# A nanobody against a Cupriavidus universal stress protein

The target, a UspA-family universal stress protein from Cupriavidus: MFKHILLPVDGSDQSRKAVSAAIEFARSTRARLTPYICKEEPRLSISMSAAVDTGSVESRLESAAREELSRIEAAAALAGVPCIGKTSSASAPHLGIIEKANELQCDVIFMASHGRKGLGKLLLGSVTQDVLSHSTIPVLVFR

The starting nanobody (both chains are numbered sequentially): DVQLQASGGGSVQAGGSLRLSCVASQNIFDFAAMGWYRQVPGSQRERVALISDKATDYAGSVEGRFTISRDNAKNSIYLQMNNLKPEDSAVYYCRAMGRKDYWGQGTQVTVSS

In silico complex, binder last:
């Protein structure tokens, strides 16, 4: 039975809908929830690094991630769901997601589908596809 | 149970190179990812590099100097470490992230100035 849910979040509308569903799923299963934001590290040339204040960029990424996680933590608290948000940096989000899930011993990854259109088929976002093809624990895809 | 055997550590002068190897006891394409971590006594293990069959990730302190690679036929991952610095001295551990989290025993790297 799923008792520790990793919930990757990227700030998109689809991931925000997945947040509400994950909180309800955690409530009904009496699970704890770990919303996770992967802060994608910019890869900058030396000349671009001299022109860009990377400390200011990192600080803004951290602040934005913390604000999003705080909103999720507050919503989870209102639902009575134990919830502590986490962040880490990685250039490939699926590697960050896999590493965090193993570190915390999560037993399910709850992910948004980036849904689709036109042909009535489900189109998965690239991160969701990468997690599905690599994960060794269950992946629940919400649409 | 999965066994991971790390090797290739040793002593080298600053600016030198070393190549670490990690051999798994089963097929490594069954793991979600593998990686190298390092630890200085009294500190937590820190990520050095991660690899999946699609992507790699490096800590900023080693980017451009270290290269992680994998060889599925030999059930191995490698860490090519170039332009080594005294700050790179640590015990290096390989890790496999499967249904369980597996760690090798570590190999010592010592870089003298």
């Amino acid at each position: 039975m799923f008792k520790h849910i990793l919930l990757p979040v990227d700030g998109s509308d689809q991931s925000r809908k997945a947040v509400s569903a994950a909180i309800e799923f955690a409530r009904s299963t009496r699970a704890r929830l770990t919303p996770y934001i992967c802060k994608e590290e910019p890869r900058l040339s030396i000349s671009m690094s001299a022109a860009v204040d990377t400390g200011s960029v990192e600080s803004r990424l951290e602040s934005a991630a913390r604000e999003e996680l705080s909103r999720i933590e507050a919503a989870a608290a209102l639902a009575g769901v134990p919830c502590i948000g986490k962040t880490s940096s990685a250039s490939a989000p699926h590697l960050g997601i896999i590493e965090k899930a193993n570190e915390l011993q999560c037993d399910v990854i709850f992910m948004a589908s980036h849904g689709r259109k036109g042909l009535g088929k489900l189109l998965l976002g690239s991160v969701t596809q990468d997690v599905l093809s690599h994960s060794t624990i269950p992946v629940l895809v919400f649409r | 149970d999965v066994q991971l055997q790390a090797s290739g550590g040793g002593s080298v002068q600053a600016g030198g190179s070393l190549r670490l190897s990690c051999v798994a006891s089963q097929n490594i394409f069954d793991f979600a990812a593998m990686g190298w971590y390092r630890q200085v006594p009294g500190s937590q293990r820190e990520r050095v590099a991660l690899i999946s069959d699609k992507a790699t990730d490096y800590a900023g302190s080693v980017e451009g100097r270290f290269t992680i690679s994998r060889d599925n036929a030999k059930n191995s991952i490698y860490l090519q470490m170039n332009n080594l610095k005294p700050e790179d001295s640590a015990v290096y551990y390989c890790r496999a992230m499967g249904r369980k989290d597996y760690w090798g025993q570590g190999t010592q790297v010592t870089v003298s100035s």

All structures and binding effects here are computed, not measured.

## CDR2 and CDR3 beside the target's 94–103 stretch

The first step puts tyrosine in place of the binder's Ala55, which grazes target Ala92, His94 and Leu95. The edit is a probable impairment, and the starting design remains the reference. No reliable binding arrangement emerges; the ring may be too bulky here.

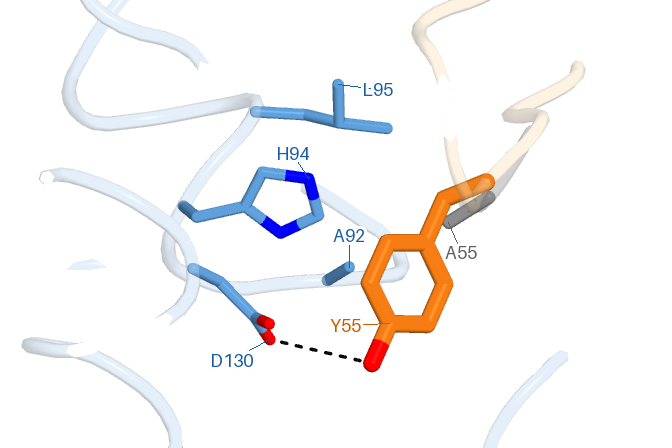
Tyrosine in place of Ala55 near target Ala92, His94, Leu95 and Asp130, with the old side chain gray, the new one orange and target residues blue. Each close-up shows one of several predicted models, with close polar atoms joined by dashes; only those that persist from model to model count as bonds in the text.

Next, threonine replaces the binder's Met97, which rests against target Ile98, Glu99 and Asn102. Predicted affinity decreases, and the edit is dropped. The variant's placement is uncertain, but short, branched threonine probably cannot span the surface methionine covers.

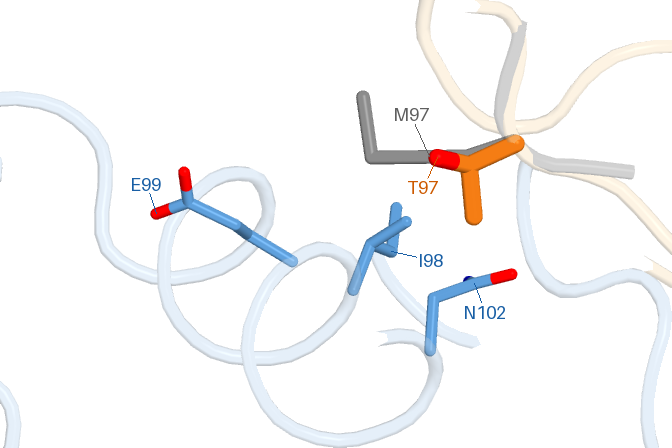
Threonine in place of Met97, overlaid near target Ile98, Glu99 and Asn102.

One step puts isoleucine in place of the binder's Thr56, glutamate in place of Arg95 and alanine in place of Lys100. Arg95 forms a salt bridge with target Glu99; Thr56 skims target Ser91 and Leu95, and Lys100 target Asn102. The resulting interface is plausibly less stable, so none is kept. No dependable complex appears. Repulsion from target Glu99 is a reasonable suspect, though the edits cannot be separated.

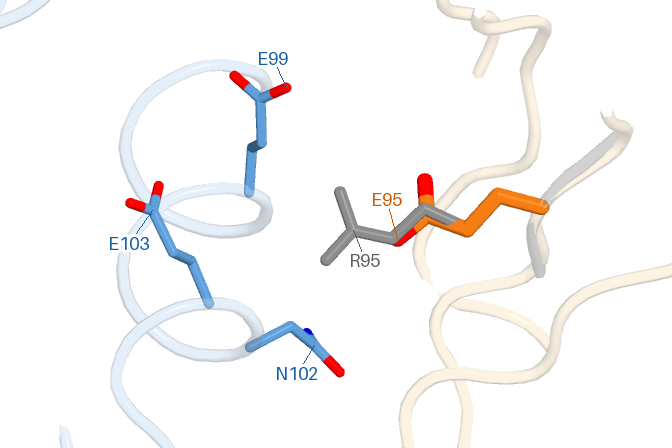
Glutamate in place of Arg95, overlaid near target Glu99, Asn102 and Glu103.

## CDR1 against target Ile98

Glycine takes the place of the binder's Ala32, which leans on target Ile98. Predicted binding goes up, and this becomes the reference. Gly32 only brushes target Ile98, His134 and Thr136, while the binder's Lys54 gains contact with target His134. Removing a methyl group may let the neighbouring loops settle better.

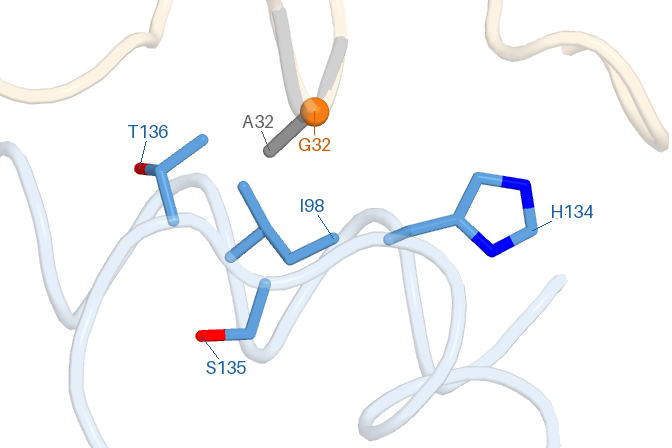
Glycine in place of Ala32, with target Ile98, His134, Ser135 and Thr136.

## The polar contacts of CDR3 and CDR2

Phenylalanine replaces the binder's Arg95, which in this reference only skirts target Glu99, Asn102 and Glu103. The computed verdict is strongly destabilizing, and the edit is discarded. Its contacts cannot be trusted, but a nonpolar ring seems ill suited to this acidic, polar patch.

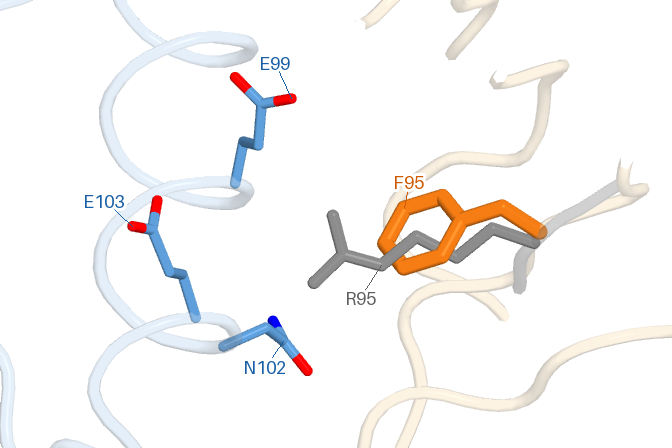
Phenylalanine in place of Arg95, overlaid near target Glu99, Asn102 and Glu103.

Glycine in place of the binder's Asp53 comes with leucine in place of Asp101. Asp53 hydrogen-bonds to target His134, while Asp101 grazes target Asn102. The pair is a probable large impairment and is dropped. The model finds no convincing placement. Losing the histidine bond could be responsible, but this step isolates neither edit.

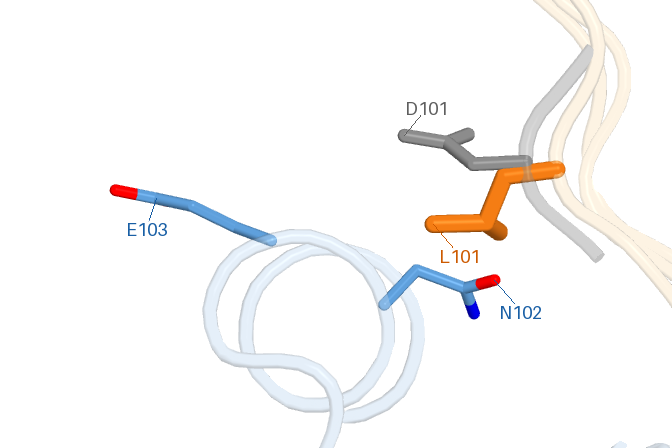
Leucine in place of Asp101, overlaid near target Asn102 and Glu103.

Threonine alone now replaces the binder's Asp101, with its faint touch on target Asn102. Modelled affinity increases, giving a new reference. Thr101 and the binder's Arg95 both gain hydrogen bonds to target Asn102, although the binder's Lys54 stops resting on target His134. These bonds may help, as may removing a negative charge near target Glu103.

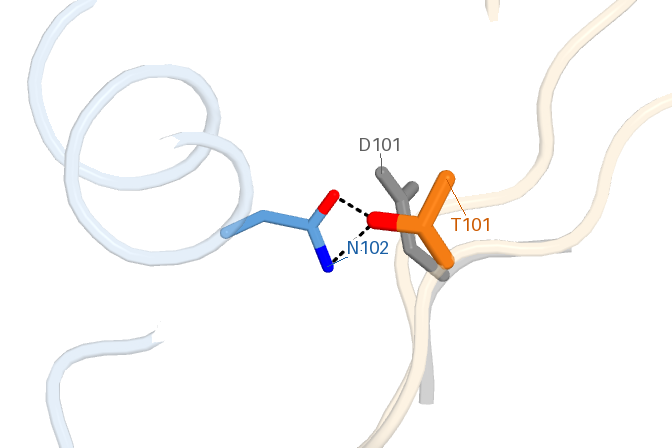
Threonine in place of Asp101, with target Asn102.

## The target's Asp130, His134 and Thr136

Aspartate goes in place of the binder's Lys54, and lysine in place of Arg99. Lys54 forms a salt bridge with target Asp130; Arg99 lies against target Thr136 and hydrogen-bonds to it. The interface is plausibly less stable afterwards, and the reference stands. Asp54 bonds to target His134 but sits close to the like charge of target Asp130. Lys99 keeps its backbone bond to target Thr136 but loses the bond to that residue's backbone, and the binder's Ser52 releases target His94. Charge reversal is the likelier cause, though it is not tested alone.

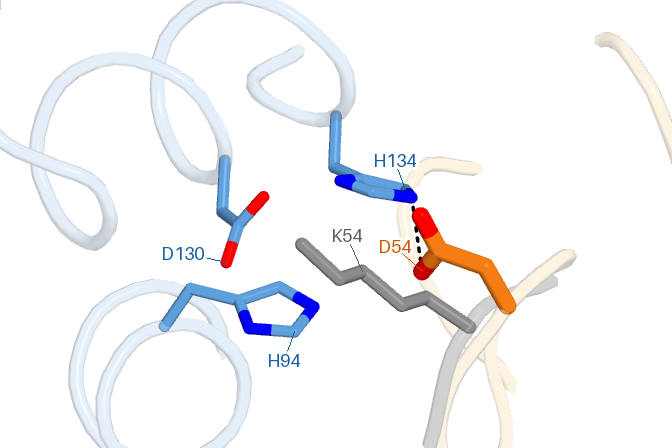
Aspartate in place of Lys54, with target His94, Asp130 and His134.

Asparagine replaces the binder's Phe29, which has no lasting target contact, and aspartate replaces Ser52, which hydrogen-bonds to target His94. Binding is expected to go up, and both edits enter the reference. Asp52 bonds to target His94 and His134 and presses against Leu95 and His134, while the binder's Arg99 loses its bond to the target's Thr136 backbone. A carboxylate bridging the histidines is an attractive explanation, but Asn29, still without steady contact, could act through loop shape.

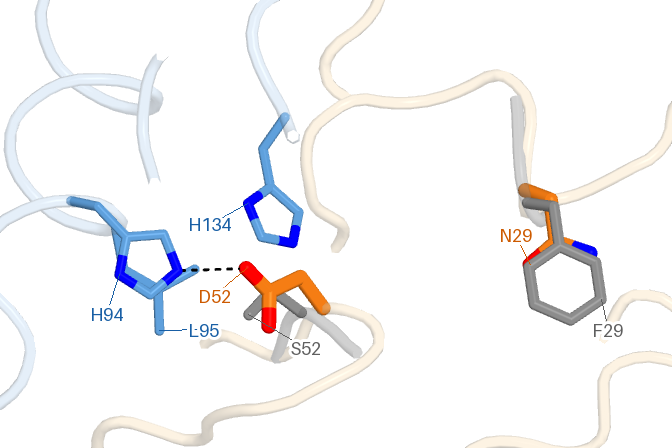
Aspartate in place of Ser52 and asparagine in place of Phe29, with target His94, Leu95 and His134.

Phenylalanine takes the place of the binder's Arg99, which lies on target Thr136 and bonds to it through its own backbone. The prediction is sharply destabilizing, and the edit is dropped. The nanobody docks differently, with Phe99 against target Asp10, Ile37, Ala64 and Ala65 and backbone-bonded to Glu40. The exposed ring may favor a competing patch.

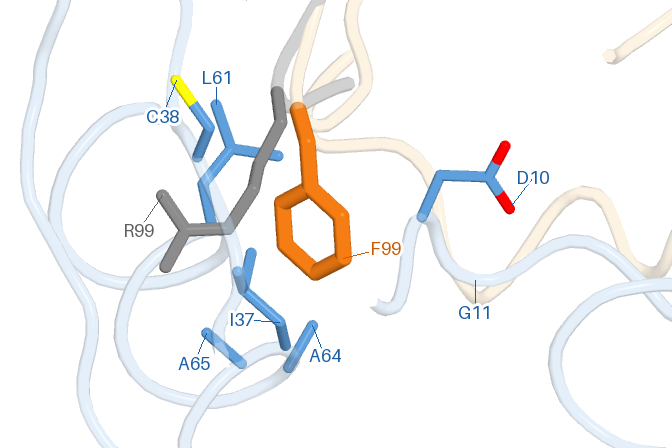
Phenylalanine in place of Arg99, overlaid near target Asp10, Ile37, Ala64 and Ala65.

Asparagine replaces the binder's Gly32, which lightly touches target Ile98, His134 and Thr136. This is a probable severe impairment, so glycine stays. Asn32 meets target His134, Ser135 and Thr136 and hydrogen-bonds to the last. However, the binder's Gly98 and Arg99 lose their backbone bonds to target Thr136, as does its Lys100 to target Asn102. The new side chain apparently displaces CDR3, costing more than it adds.

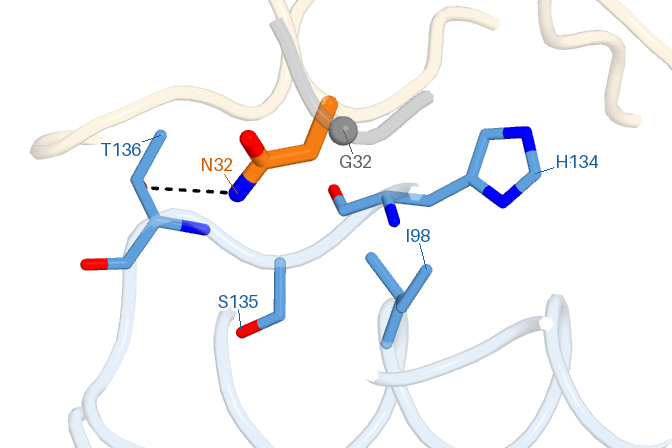
Asparagine in place of Gly32, with target Ile98, His134, Ser135 and Thr136.

## The loops around target Asn102 and Ser91

Histidine replaces the binder's Lys100, whose backbone hydrogen-bonds to target Asn102. Predicted affinity holds about level, and the reference keeps lysine. His100 makes the same bond, probably because a backbone contact asks little of the side chain.

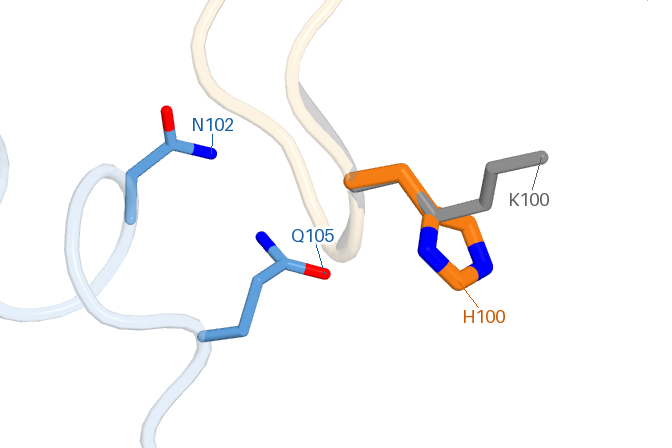
Histidine in place of Lys100, with target Asn102 and Gln105.

The next step puts serine in place of the binder's Asp57, lysine in place of Arg95 and leucine in place of Thr101. Asp57 touches target Ala90 and bonds to Ser91. Arg95 pairs with target Glu99 and, like Thr101, bonds to target Asn102. The interface is plausibly more stable, and all three edits are carried forward. Ser57 keeps only the bond to the target's Ser91 backbone, Lys95 keeps only that to target Asn102, and Leu101 nestles against target Asn102 and Gln105. Added packing may outweigh the lost polar contacts, though no edit earns the credit alone. Leucine at 101 is evidently tolerated here, which points toward Gly53 in the earlier pair.

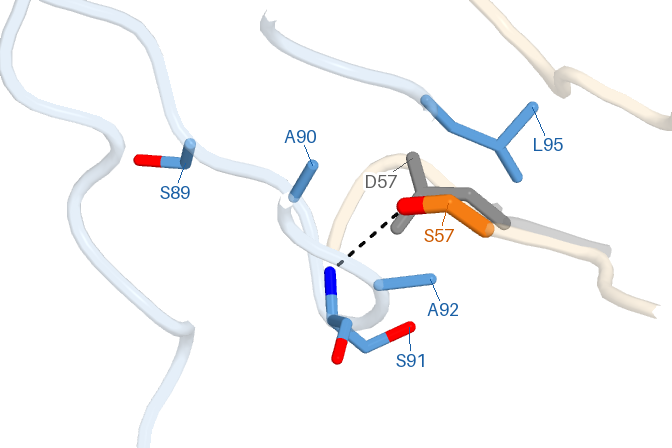
Serine in place of Asp57, with target Ser89, Ala90, Ser91, Ala92 and Leu95.

Isoleucine replaces the binder's Leu50, methionine replaces Ala55 and lysine replaces Thr56. Leu50 rests on target Leu95 and Glu99, while the other two graze the target around Ala92 and Leu95. Computed binding goes down steeply, and the reference is unchanged. No credible arrangement is found. Crowding at 55 would agree with the tyrosine result, but either other edit could contribute.

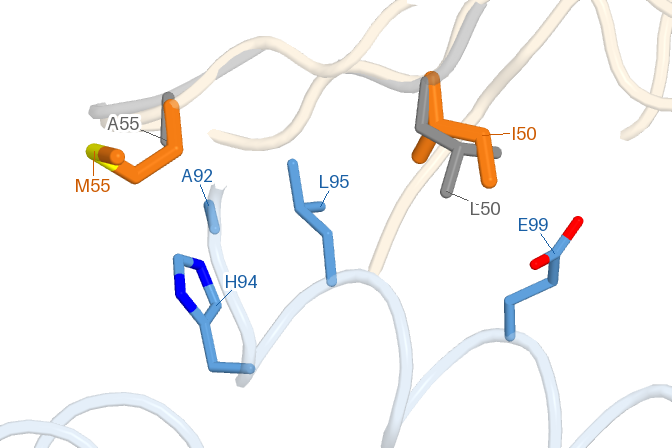
Isoleucine in place of Leu50 and methionine in place of Ala55, overlaid near target Ala92, His94, Leu95 and Glu99.

Isoleucine takes the place of the binder's Gly98, whose backbone bonds to target Asn102 and Thr136. The modelled effect is destabilizing, so glycine remains. Ile98 keeps the Asn102 bond but merely leans on Thr136. The binder's Arg99 gains a backbone bond to target Gln105, while its Lys100 loses that to target Asn102. A branched side chain probably distorts the loop.

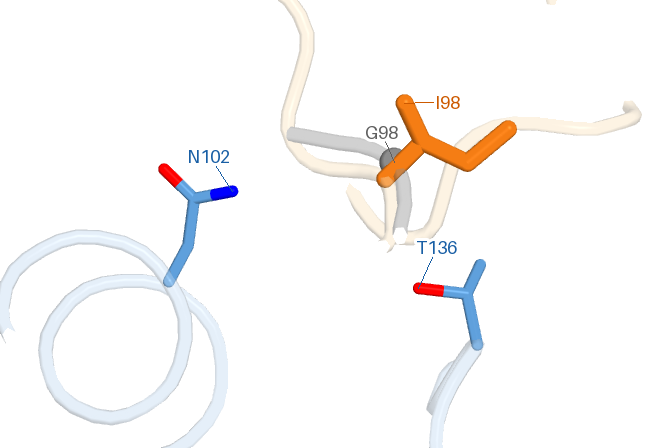
Isoleucine in place of Gly98, with target Asn102 and Thr136.

Serine goes in place of the binder's Asp52, arginine in place of Lys95 and aspartate in place of Leu101. The outgoing residues engage, respectively, target His94, Leu95 and His134; Asn102; and Asn102 and Gln105. Together the edits are a probable large impairment and are dropped. The nanobody shifts: Ser52 brushes target Leu78, Arg95 bonds to target Ser70, and Asp101 pairs with target Arg71 near the like-charged Glu67. Changing several anchors at once may leave the original site uncompetitive.

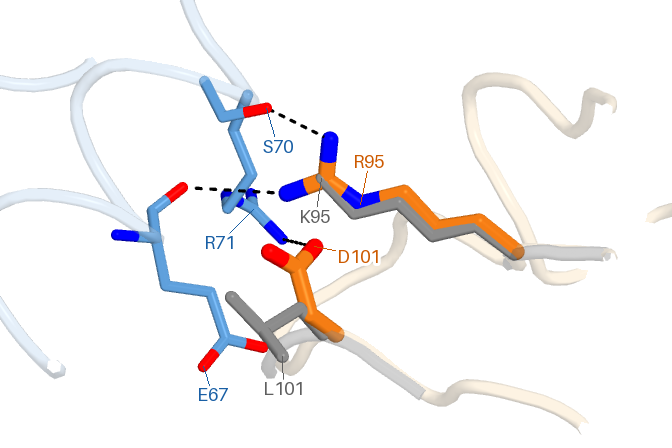
Aspartate in place of Leu101 and arginine in place of Lys95, overlaid near target Glu67, Ser70 and Arg71.

## What the target wants

The best design carries Asn29, Gly32, Asp52, Ser57, Lys95 and Leu101, and is predicted to bind far better than the start: DVQLQASGGGSVQAGGSLRLSCVASQNINDFGAMGWYRQVPGSQRERVALIDDKATSYAGSVEGRFTISRDNAKNSIYLQMNNLKPEDSAVYYCKAMGRKLYWGQGTQVTVSS

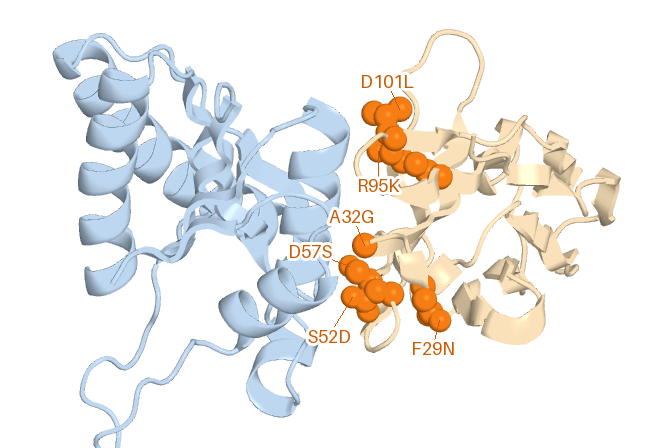
The final complex, with the target pale blue, the binder pale orange and side chains that differ from the start as orange spheres.

In CDR2, the predictions favor aspartates at 52 and 53 for the target's histidines, lysine at 54 for target Asp130, and Leu50 against target Leu95. Ser57 suffices to bond to the target's Ser91 backbone. In the framework, never edited, Tyr37 and Arg47 engage target Glu99, and Glu63 pairs with target Arg43.

In CDR3, they favor a positive side chain at 95, methionine at 97 and an uncharged residue at 101, all facing target Asn102. Glycines at binder positions 32 and 98 appear to let the backbone of residues 98–100 bond to target Asn102 and Thr136.

The predictions argue against bulk at binder positions 32, 55 and 98, aromatic rings at 95 and 99, and acids facing target Glu99 or Asp130.